# Substitutions in a minibinder against a diguanylate cyclase

The target was a diguanylate cyclase from Betaproteobacteria.

Target sequence: MTGANHSCGNCEQLRAQLAEKETEVAQLRARMEELGRHDSMTGALNRRSLLETLVAELQRAQRTGHPFCFAVLELDRFAQVSGQYGHLAGDAVLKKMADTAVNLLRTVDRFGRLGGESFGIVLPATWLDQGMIAMGRLRKAIADCDWGETAPGLALTFSGGITTNAFGDSAESMIKRAEQAMRQAQGEGGGRTIQLEEALPVALPGA

Starting binder sequence: MLELFEKYVESLLRWVKIVERDLEENKGDKKEVKINNKRYARLMRRIKKVWNFFREKGATDEELLAVYIRVYRRLS

A model of the two together, with the target as the first chain:
């Protein structure tokens, strides 16, 4: 019968300890998930997490009916930076560029590393003209960075490609279209952003 | 083929309706009107590209127009 006493101090102490442990476990799980979402070198979202964000935004845009943008940028002549200043300086340049972008973008925007010197940006609820303005602001902020400590004399630019969603897009198709626009920017001499609006259907069903 | 056209054009017309609402809500603001007119023009060019794609695949202008009007009316 003694086991029916809910008022005993030992039982209350054990319940409190359990709740505290459950909170600690939840906090540790959240930190592990956050670490697994970011590129360790730059702190930007890693490729996988950026792709997941893009998939989620495609679904959200289909529900809301408001367009969004996806952009890709690639630093111009970055191999020369690593070759001239060394790999540590190159890494520092990537880190500072990523920090600059994250600080400039809206809280709702998502910035991630696609690989090497290539980055992607998800711009929710954003018209293409607004996205072009955002890319221009980013370009100016990067140009205004003081690189003298890390890479004396460096003038850093990027080539950008930006697109808006269209019916039938997947994350892969939007990335491909933005990369196509970015490669066009590179072919025109770099230091600029090119926009491509949408893909037309590749094939019709029932053929 | 017209069912796929309908889905493509509906997605663009939903954006057109946003622009039309923004034009009405900001009709006294010359800067906002100019921006939204440019957005409208770009959306209409996208619709025309989709239209021409399906026409080249065998749809008639009459068929495409009927779908366009039905979707536009439904979204109004």
């Amino acid at each position: 019968m003694t086991g029916a006493n809910h008022s005993c101090g030992n039982c209350e102490q054990l319940r409190a300890q359990l709740a505290e442990k459950e909170t600690e476990v939840a906090q540790l799980r959240a930190r592990m998930e956050e670490l697994g979402r970011h590129d360790s070198m730059t702190g930007a979202l890693n490729r996988r997490s950026l792709l997941e964000t893009l998939v989620a935004e495609l679904q959200r845009a289909q529900r809301t009916g408001h367009p969004f943008c996806f952009a890709v940028l690639e630093l111009d002549r970055f191999a020369q930076v690593s070759g001239q200043y060394g790999h540590l300086a190159g890494d520092a340049v990537l880190k500072k560029m990523a920090d600059t972008a994250v600080n400039l973008l809206r809280t709702v925007d998502r910035f991630g590393r696609l690989g090497g010197e290539s980055f992607g940006i998800v711009l929710p609820a954003t018209w293409l003209d607004q996205g072009m303005i955002a890319m221009g602001r980013l370009r100016k902020a990067i140009a205004d960075c003081d690189w003298g400590e890390t890479a004396p004399g460096l003038a850093l630019t990027f080539s950008g490609g930006i697109t808006t969603n269209a019916f039938g897009d997947s994350a892969e198709s939007m990335i491909k279209r933005a990369e196509q626009a970015m490669r066009q920017a590179q072919g025109e001499g770099g230091g600029r952003t090119i926009q491509l609006e949408e893909a037309l259907p590749v094939a019709l069903p029932g053929a | 083929m017209l069912e796929l056209f309908e889905k493509y054009v509906e997605s663009l017309l939903r954006w057109v309706k946003i622009v039309e609402r923004d034009l009405e809500e900001n009709k006294g603001d010359k800067k906002e009107v100019k921006i939204n007119n440019k957005r409208y023009a770009r959306l209409m060019r996208r619709i025309k590209k989709v239209w021409n794609f399906f026409r080249e695949k065998g749809a008639t202008d009459e068929e495409l127009l009927a779908v366009y009007i039905r979707v536009y009316r439904r979204l109004s």

All structures and effects on binding described here were predicted by computer, and none was measured in a laboratory.

## 1. Lys57 to Gln

With Lys57 changed to Gln, the binder roughly matched its parent, the starting design, in predicted binding. Lys57, on the binder's second helix, had rested against target Leu204. Gln found no lasting partner, while binder Phe53 picked up target Val202. The lysine contact appeared dispensable, and the parent was kept.

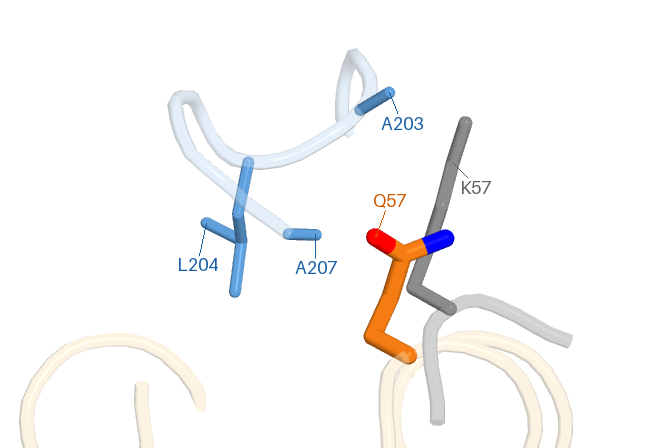
Binder Lys57 to Gln near target Leu204, with the old side chain gray, the new one orange and target residues blue. Only one of the repeated predictions is pictured each time, with dashes for its possible hydrogen bonds; only those that persist from model to model count as bonds in the text.

## 2. Arg39 to Trp

Given Trp in place of Arg39, the binder was expected to bind far worse. This second-helix arginine had lain against target Trp127 and formed a salt bridge with target Asp129. Tryptophan cannot supply that charge pairing, and the variant could not be reliably placed on the target.

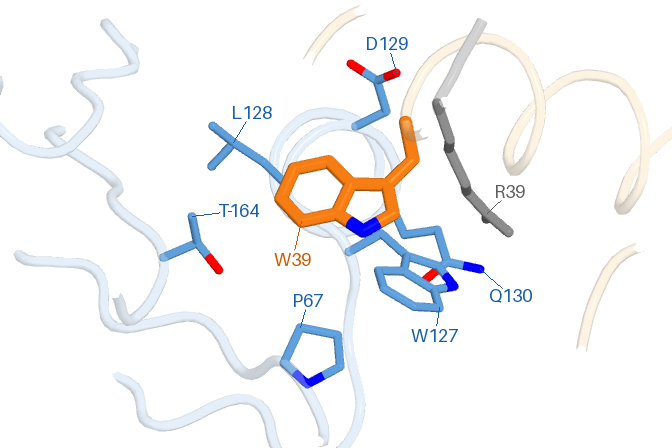
Binder Arg39 to Trp near target Trp127, Asp129 and Gln130.

## 3. Arg39 to Tyr

For the Arg39 to Tyr variant, predicted affinity declined sharply. Again no trustworthy complex emerged. Tyrosine offers a ring and a hydrogen-bonding hydroxyl, but these apparently could not replace a positive charge beside target Asp129.

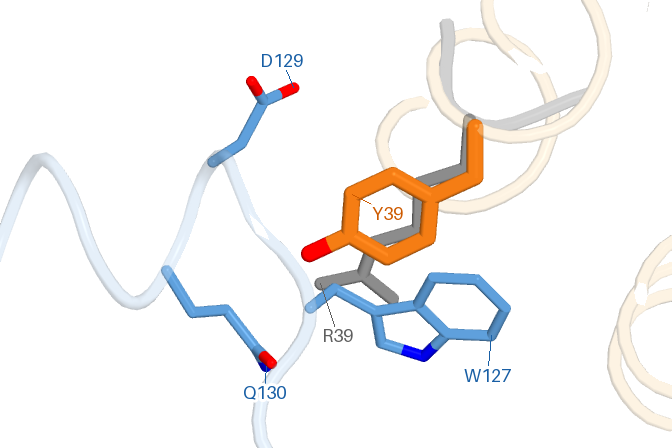
Binder Arg39 to Tyr near target Trp127, Asp129 and Gln130.

## 4. Tyr8 to Glu

Against the target, the Tyr8 to Glu variant performed far worse than the parent in the prediction. Tyr8, on the first helix, had nestled against target Phe167 and Pro201. With Glu the binding arrangement became uncertain, plausibly because a charged carboxylate suited these nonpolar partners poorly.

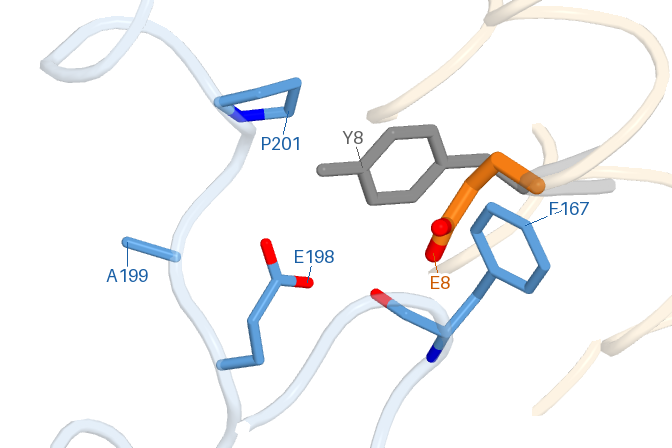
Binder Tyr8 to Glu near target Phe167 and Pro201.

## 5. Lys7 to Met

With Met replacing Lys7, the binder was predicted to do about as well as the parent. Both side chains reached from the first helix to target Phe167. The contact therefore seemed to depend on a flexible, nonpolar stem more than on charge. Lys7 stayed.

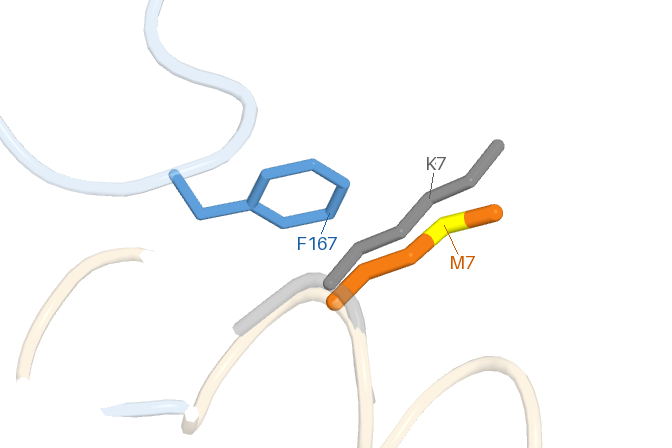
Binder Lys7 to Met beside target Phe167.

## 6. Arg39 to Leu

Changing Arg39 to Leu was expected to weaken binding greatly. As with the aromatic replacements, no dependable placement was found. Since a smaller side chain also fared badly, losing the salt bridge to target Asp129 was a likelier common cause than excess bulk.

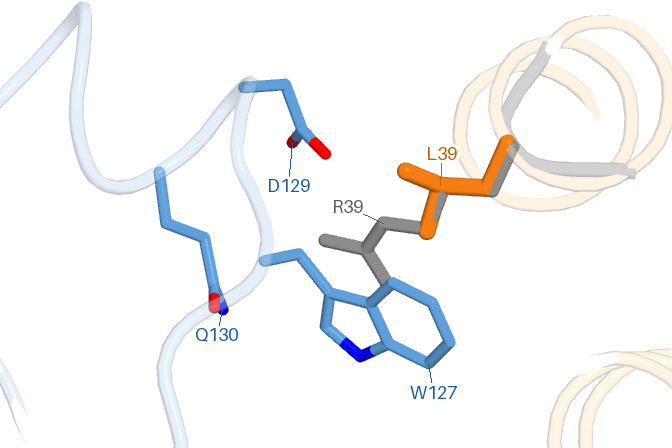
Binder Arg39 to Leu, laid onto the parent's pose, near target Trp127 and Asp129.

## 7. Lys7 to Tyr

For the Lys7 to Tyr variant, computed affinity fell. Tyrosine still touched target Phe167, so the contacts did not explain the decline. A rigid ring may have fitted less comfortably than the flexible chains of Lys and Met.

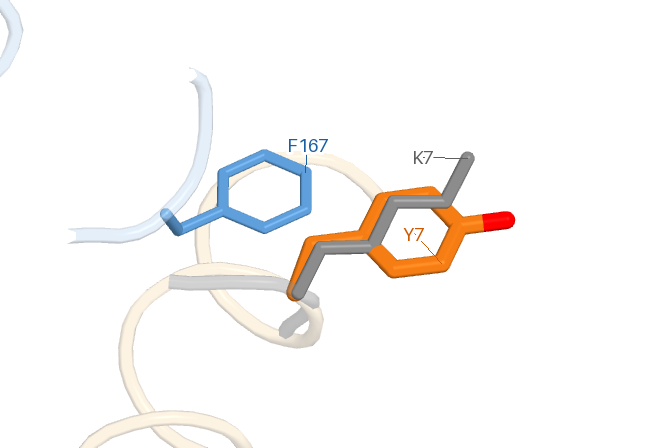
Binder Lys7 to Tyr beside target Phe167.

## 8. Trp15 to Ser

The Trp15 to Ser variant was predicted to perform on par with the parent. On the first helix, Trp15 had hydrogen-bonded to the backbone of target Gly65 and touched target His66, Pro67, Trp127 and Asn165. Serine retained only the Gly65 bond and the Trp127 contact.

Binder Arg14 and Ile18 gained contact with Gly65, while Arg14 lost its bond to target Gln62 and binder Phe54 lost touch with target Pro201. Despite its broad footprint, the large ring seemed unnecessary. The parent was nevertheless unchanged.

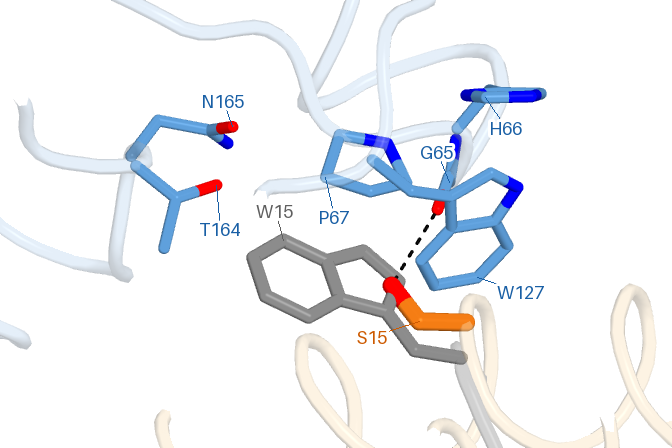
Binder Trp15 to Ser near target Gly65, His66, Pro67, Trp127 and Asn165.

## 9. Lys49 to Arg

With Lys49 changed to Arg, the binder outperformed the parent in predicted binding. Lys49, on the second helix, had only grazed target Leu200, whereas Arg hydrogen-bonded to the backbone of target Glu198. Its longer reach and broad hydrogen-bonding tip probably suited this acidic loop, although binder Phe54 lost contact with target Pro201. This design became the parent.

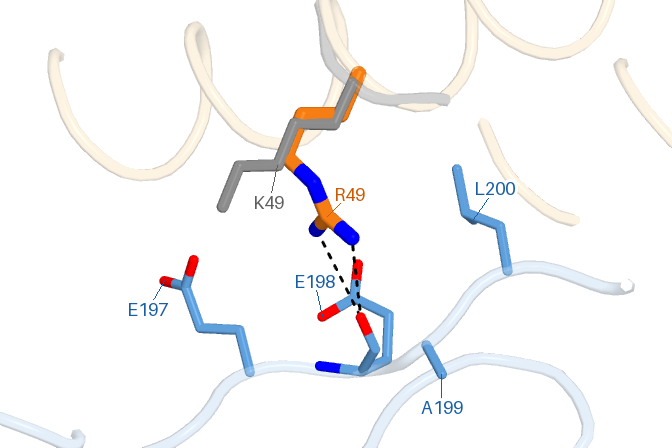
Binder Lys49 to Arg near target Glu197, Glu198 and Leu200.

## 10. Phe53 to Leu

Given Leu instead of Phe53, the binder was expected to bind worse than its new parent. From the second helix, the phenyl ring had spanned target Leu200, Pro201 and Leu204. Leucine reached both target leucines but missed the proline, suggesting that it was too small to cover this hydrophobic stretch.

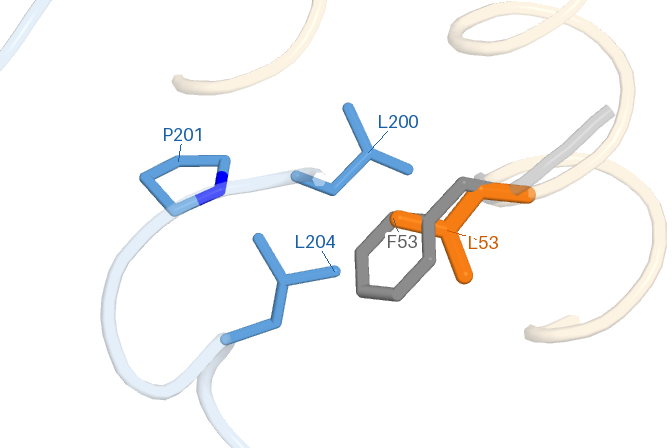
Binder Phe53 to Leu near target Leu200, Pro201 and Leu204.

## 11. Tyr8 to Met

For the Tyr8 to Met variant, modelled affinity declined. Methionine preserved the contacts with target Phe167 and Pro201, and binder Arg46 gained a salt bridge to target Glu197, so the contacts alone gave no explanation. Together with the Glu result, this suggested that nonpolar character helped but a flat ring fitted better.

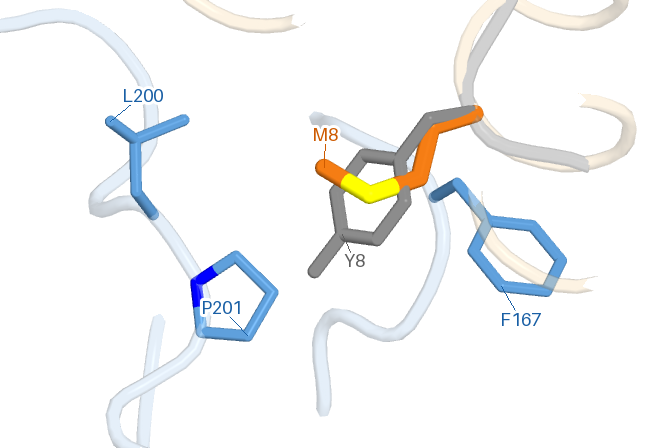
Binder Tyr8 to Met near target Phe167, Leu200 and Pro201.

## 12. Phe54 to Trp

Against the target, the Phe54 to Trp variant was computed to perform much like the parent. Phe54, on the second helix, had leaned on target Leu204, while Trp merely brushed target Pro201. The position appeared peripheral, and Phe was retained.

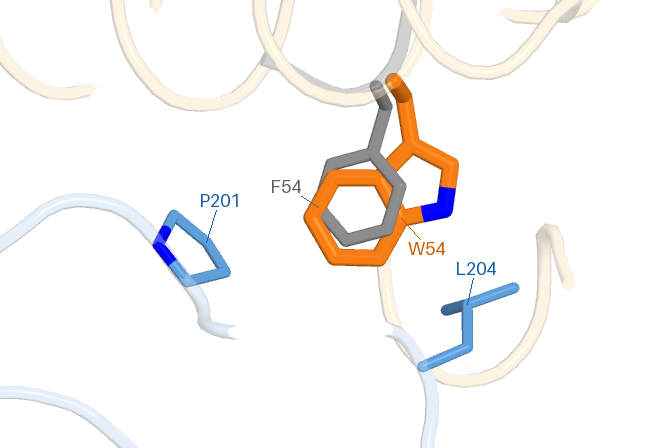
Binder Phe54 to Trp near target Pro201 and Leu204.

## 13. Val19 to Met

With Met replacing Val19, the binder fell far short of the parent in predicted binding. Both residues contacted target Trp127 from the first helix, leaving the size of the drop unexplained. Compact valine may have filled a space too tight for a longer chain.

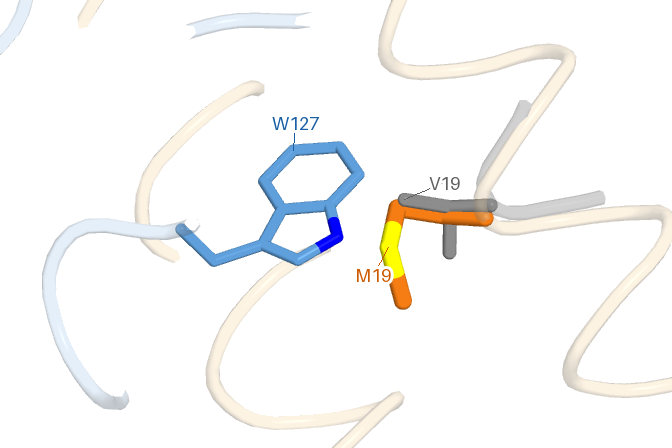
Binder Val19 to Met beside target Trp127.

## 14. Arg14 to Tyr

Replacing Arg14 with Tyr was expected to make binding much weaker. This first-helix arginine had donated a hydrogen bond to the backbone of target Gln62, near the end of a helix, where exposed carbonyls favor positive groups. Tyrosine probably could not reproduce that interaction, and the variant had no convincing bound arrangement.

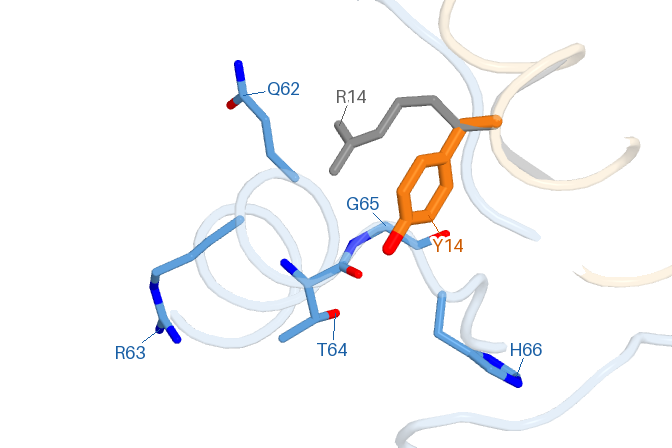
Binder Arg14 to Tyr, laid onto the parent's pose, near target Gln62, Arg63 and Gly65.

## 15. Leu43 to Glu

For the Leu43 to Glu variant, predicted affinity dropped. Like leucine, glutamate reached target Trp127 from the second helix, and binder Arg39 gained a close contact with target Asp129. The likely cost was putting a negative charge against a largely nonpolar ring.

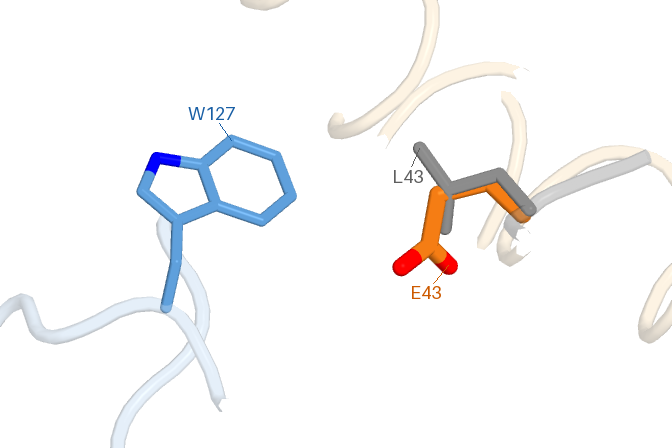
Binder Leu43 to Glu beside target Trp127.

## 16. Trp15 to Gln

The Trp15 to Gln variant performed better than the parent in the prediction. Glutamine kept the contacts with target Pro67 and Trp127 but gave up His66, Asn165 and the Gly65 hydrogen bond, while binder Arg14 settled against Gly65.

Fewer contacts thus accompanied a better outcome. Glutamine may have relieved crowding while still reaching Pro67, which serine had not. This design, carrying Gln15 and Arg49, became the parent.

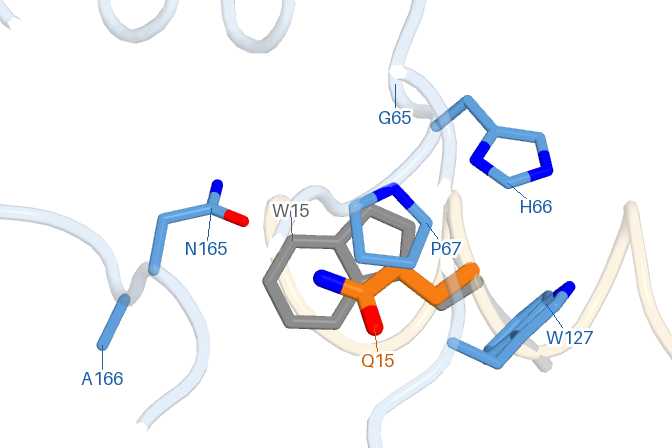
Binder Trp15 to Gln near target Gly65, His66, Pro67, Trp127 and Asn165.

## 17. Phe53 to Leu

With Phe53 changed to Leu in the Gln15 background, the binder underperformed the parent in predicted binding. Leucine lost target Leu200 and Leu204 and only skimmed Pro201.

Binder Tyr8 and Arg46 gained hydrogen bonds to target Glu198, and Arg46 formed a salt bridge with target Glu197. However, Arg46 lost its bond to target Asn165, and binder Arg49 lost the salt bridge it made to Glu197 in this parent. The rearrangement apparently could not make up for the missing ring.

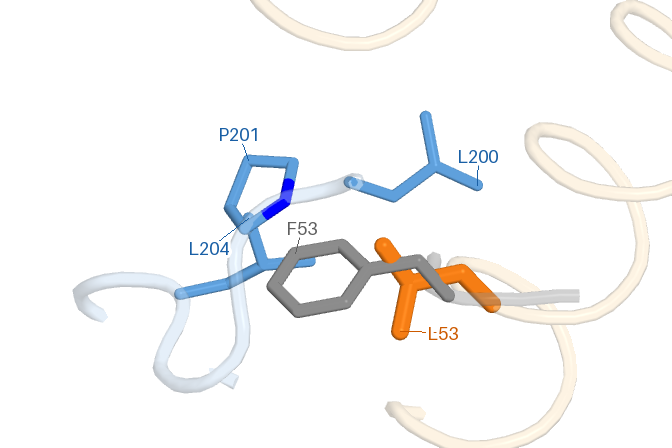
Binder Phe53 to Leu near target Leu200, Pro201 and Leu204.

## 18. Arg46 to His

Given His in place of Arg46, the binder was expected to bind worse. This second-helix arginine had hydrogen-bonded to the backbone of target Asn165, lain along target Glu197 and paired with the charge of target Glu198. Histidine, shorter and mostly neutral, simply touched Glu198.

Binder Arg42 took up a salt bridge to Glu198 and binder Phe54 regained target Pro201, but binder Phe53 lost target Leu200. Arginine's combination of reach and charge seemed hard to replace.

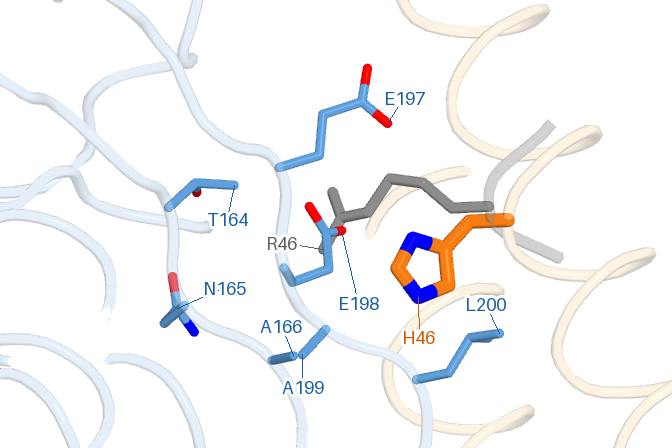
Binder Arg46 to His near target Asn165, Glu197 and Glu198.

## The resulting binder

The best overall was design 16, which combined Lys49 to Arg with Trp15 to Gln. It was predicted to bind far better than the starting design, with a confidently modelled interface.

Final binder sequence: MLELFEKYVESLLRQVKIVERDLEENKGDKKEVKINNKRYARLMRRIKRVWNFFREKGATDEELLAVYIRVYRRLS

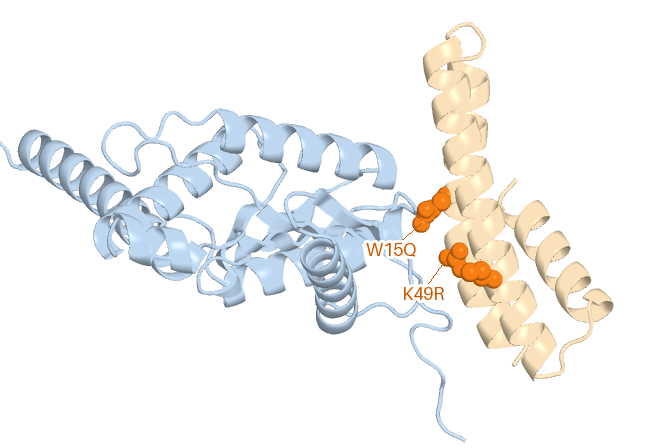
The whole final complex, with the target pale blue, the binder pale orange and the substituted side chains, Gln15 and Arg49, as orange spheres.

## What the predictions favored for this target

Around target Trp127, the predictions favored compact Val19 and nonpolar Leu43 on the binder, alongside the untested Ile18. Medium-sized, polar Gln did better than Trp at binder position 15. Aromatic rings were preferred at binder Tyr8, facing target Phe167 and Pro201, and at binder Phe53, spanning target Leu200, Pro201 and Leu204.

Binder arginines carried the polar side of the interface. Arg14 bonded to the target backbone at Gln62 and Arg63, Arg39 paired with target Asp129, and Arg46 and Arg49 engaged target Glu198 and Glu197, joined by the untested Arg42.

On the binder, positions 54 and 57 tolerated the changes tried, and position 7 accepted Met but was worse with Tyr. The predictions argued against acidic residues at 8 or 43, losing the ring at 8 or 53, lengthening Val19, and giving up arginine at 14, 39 or 46.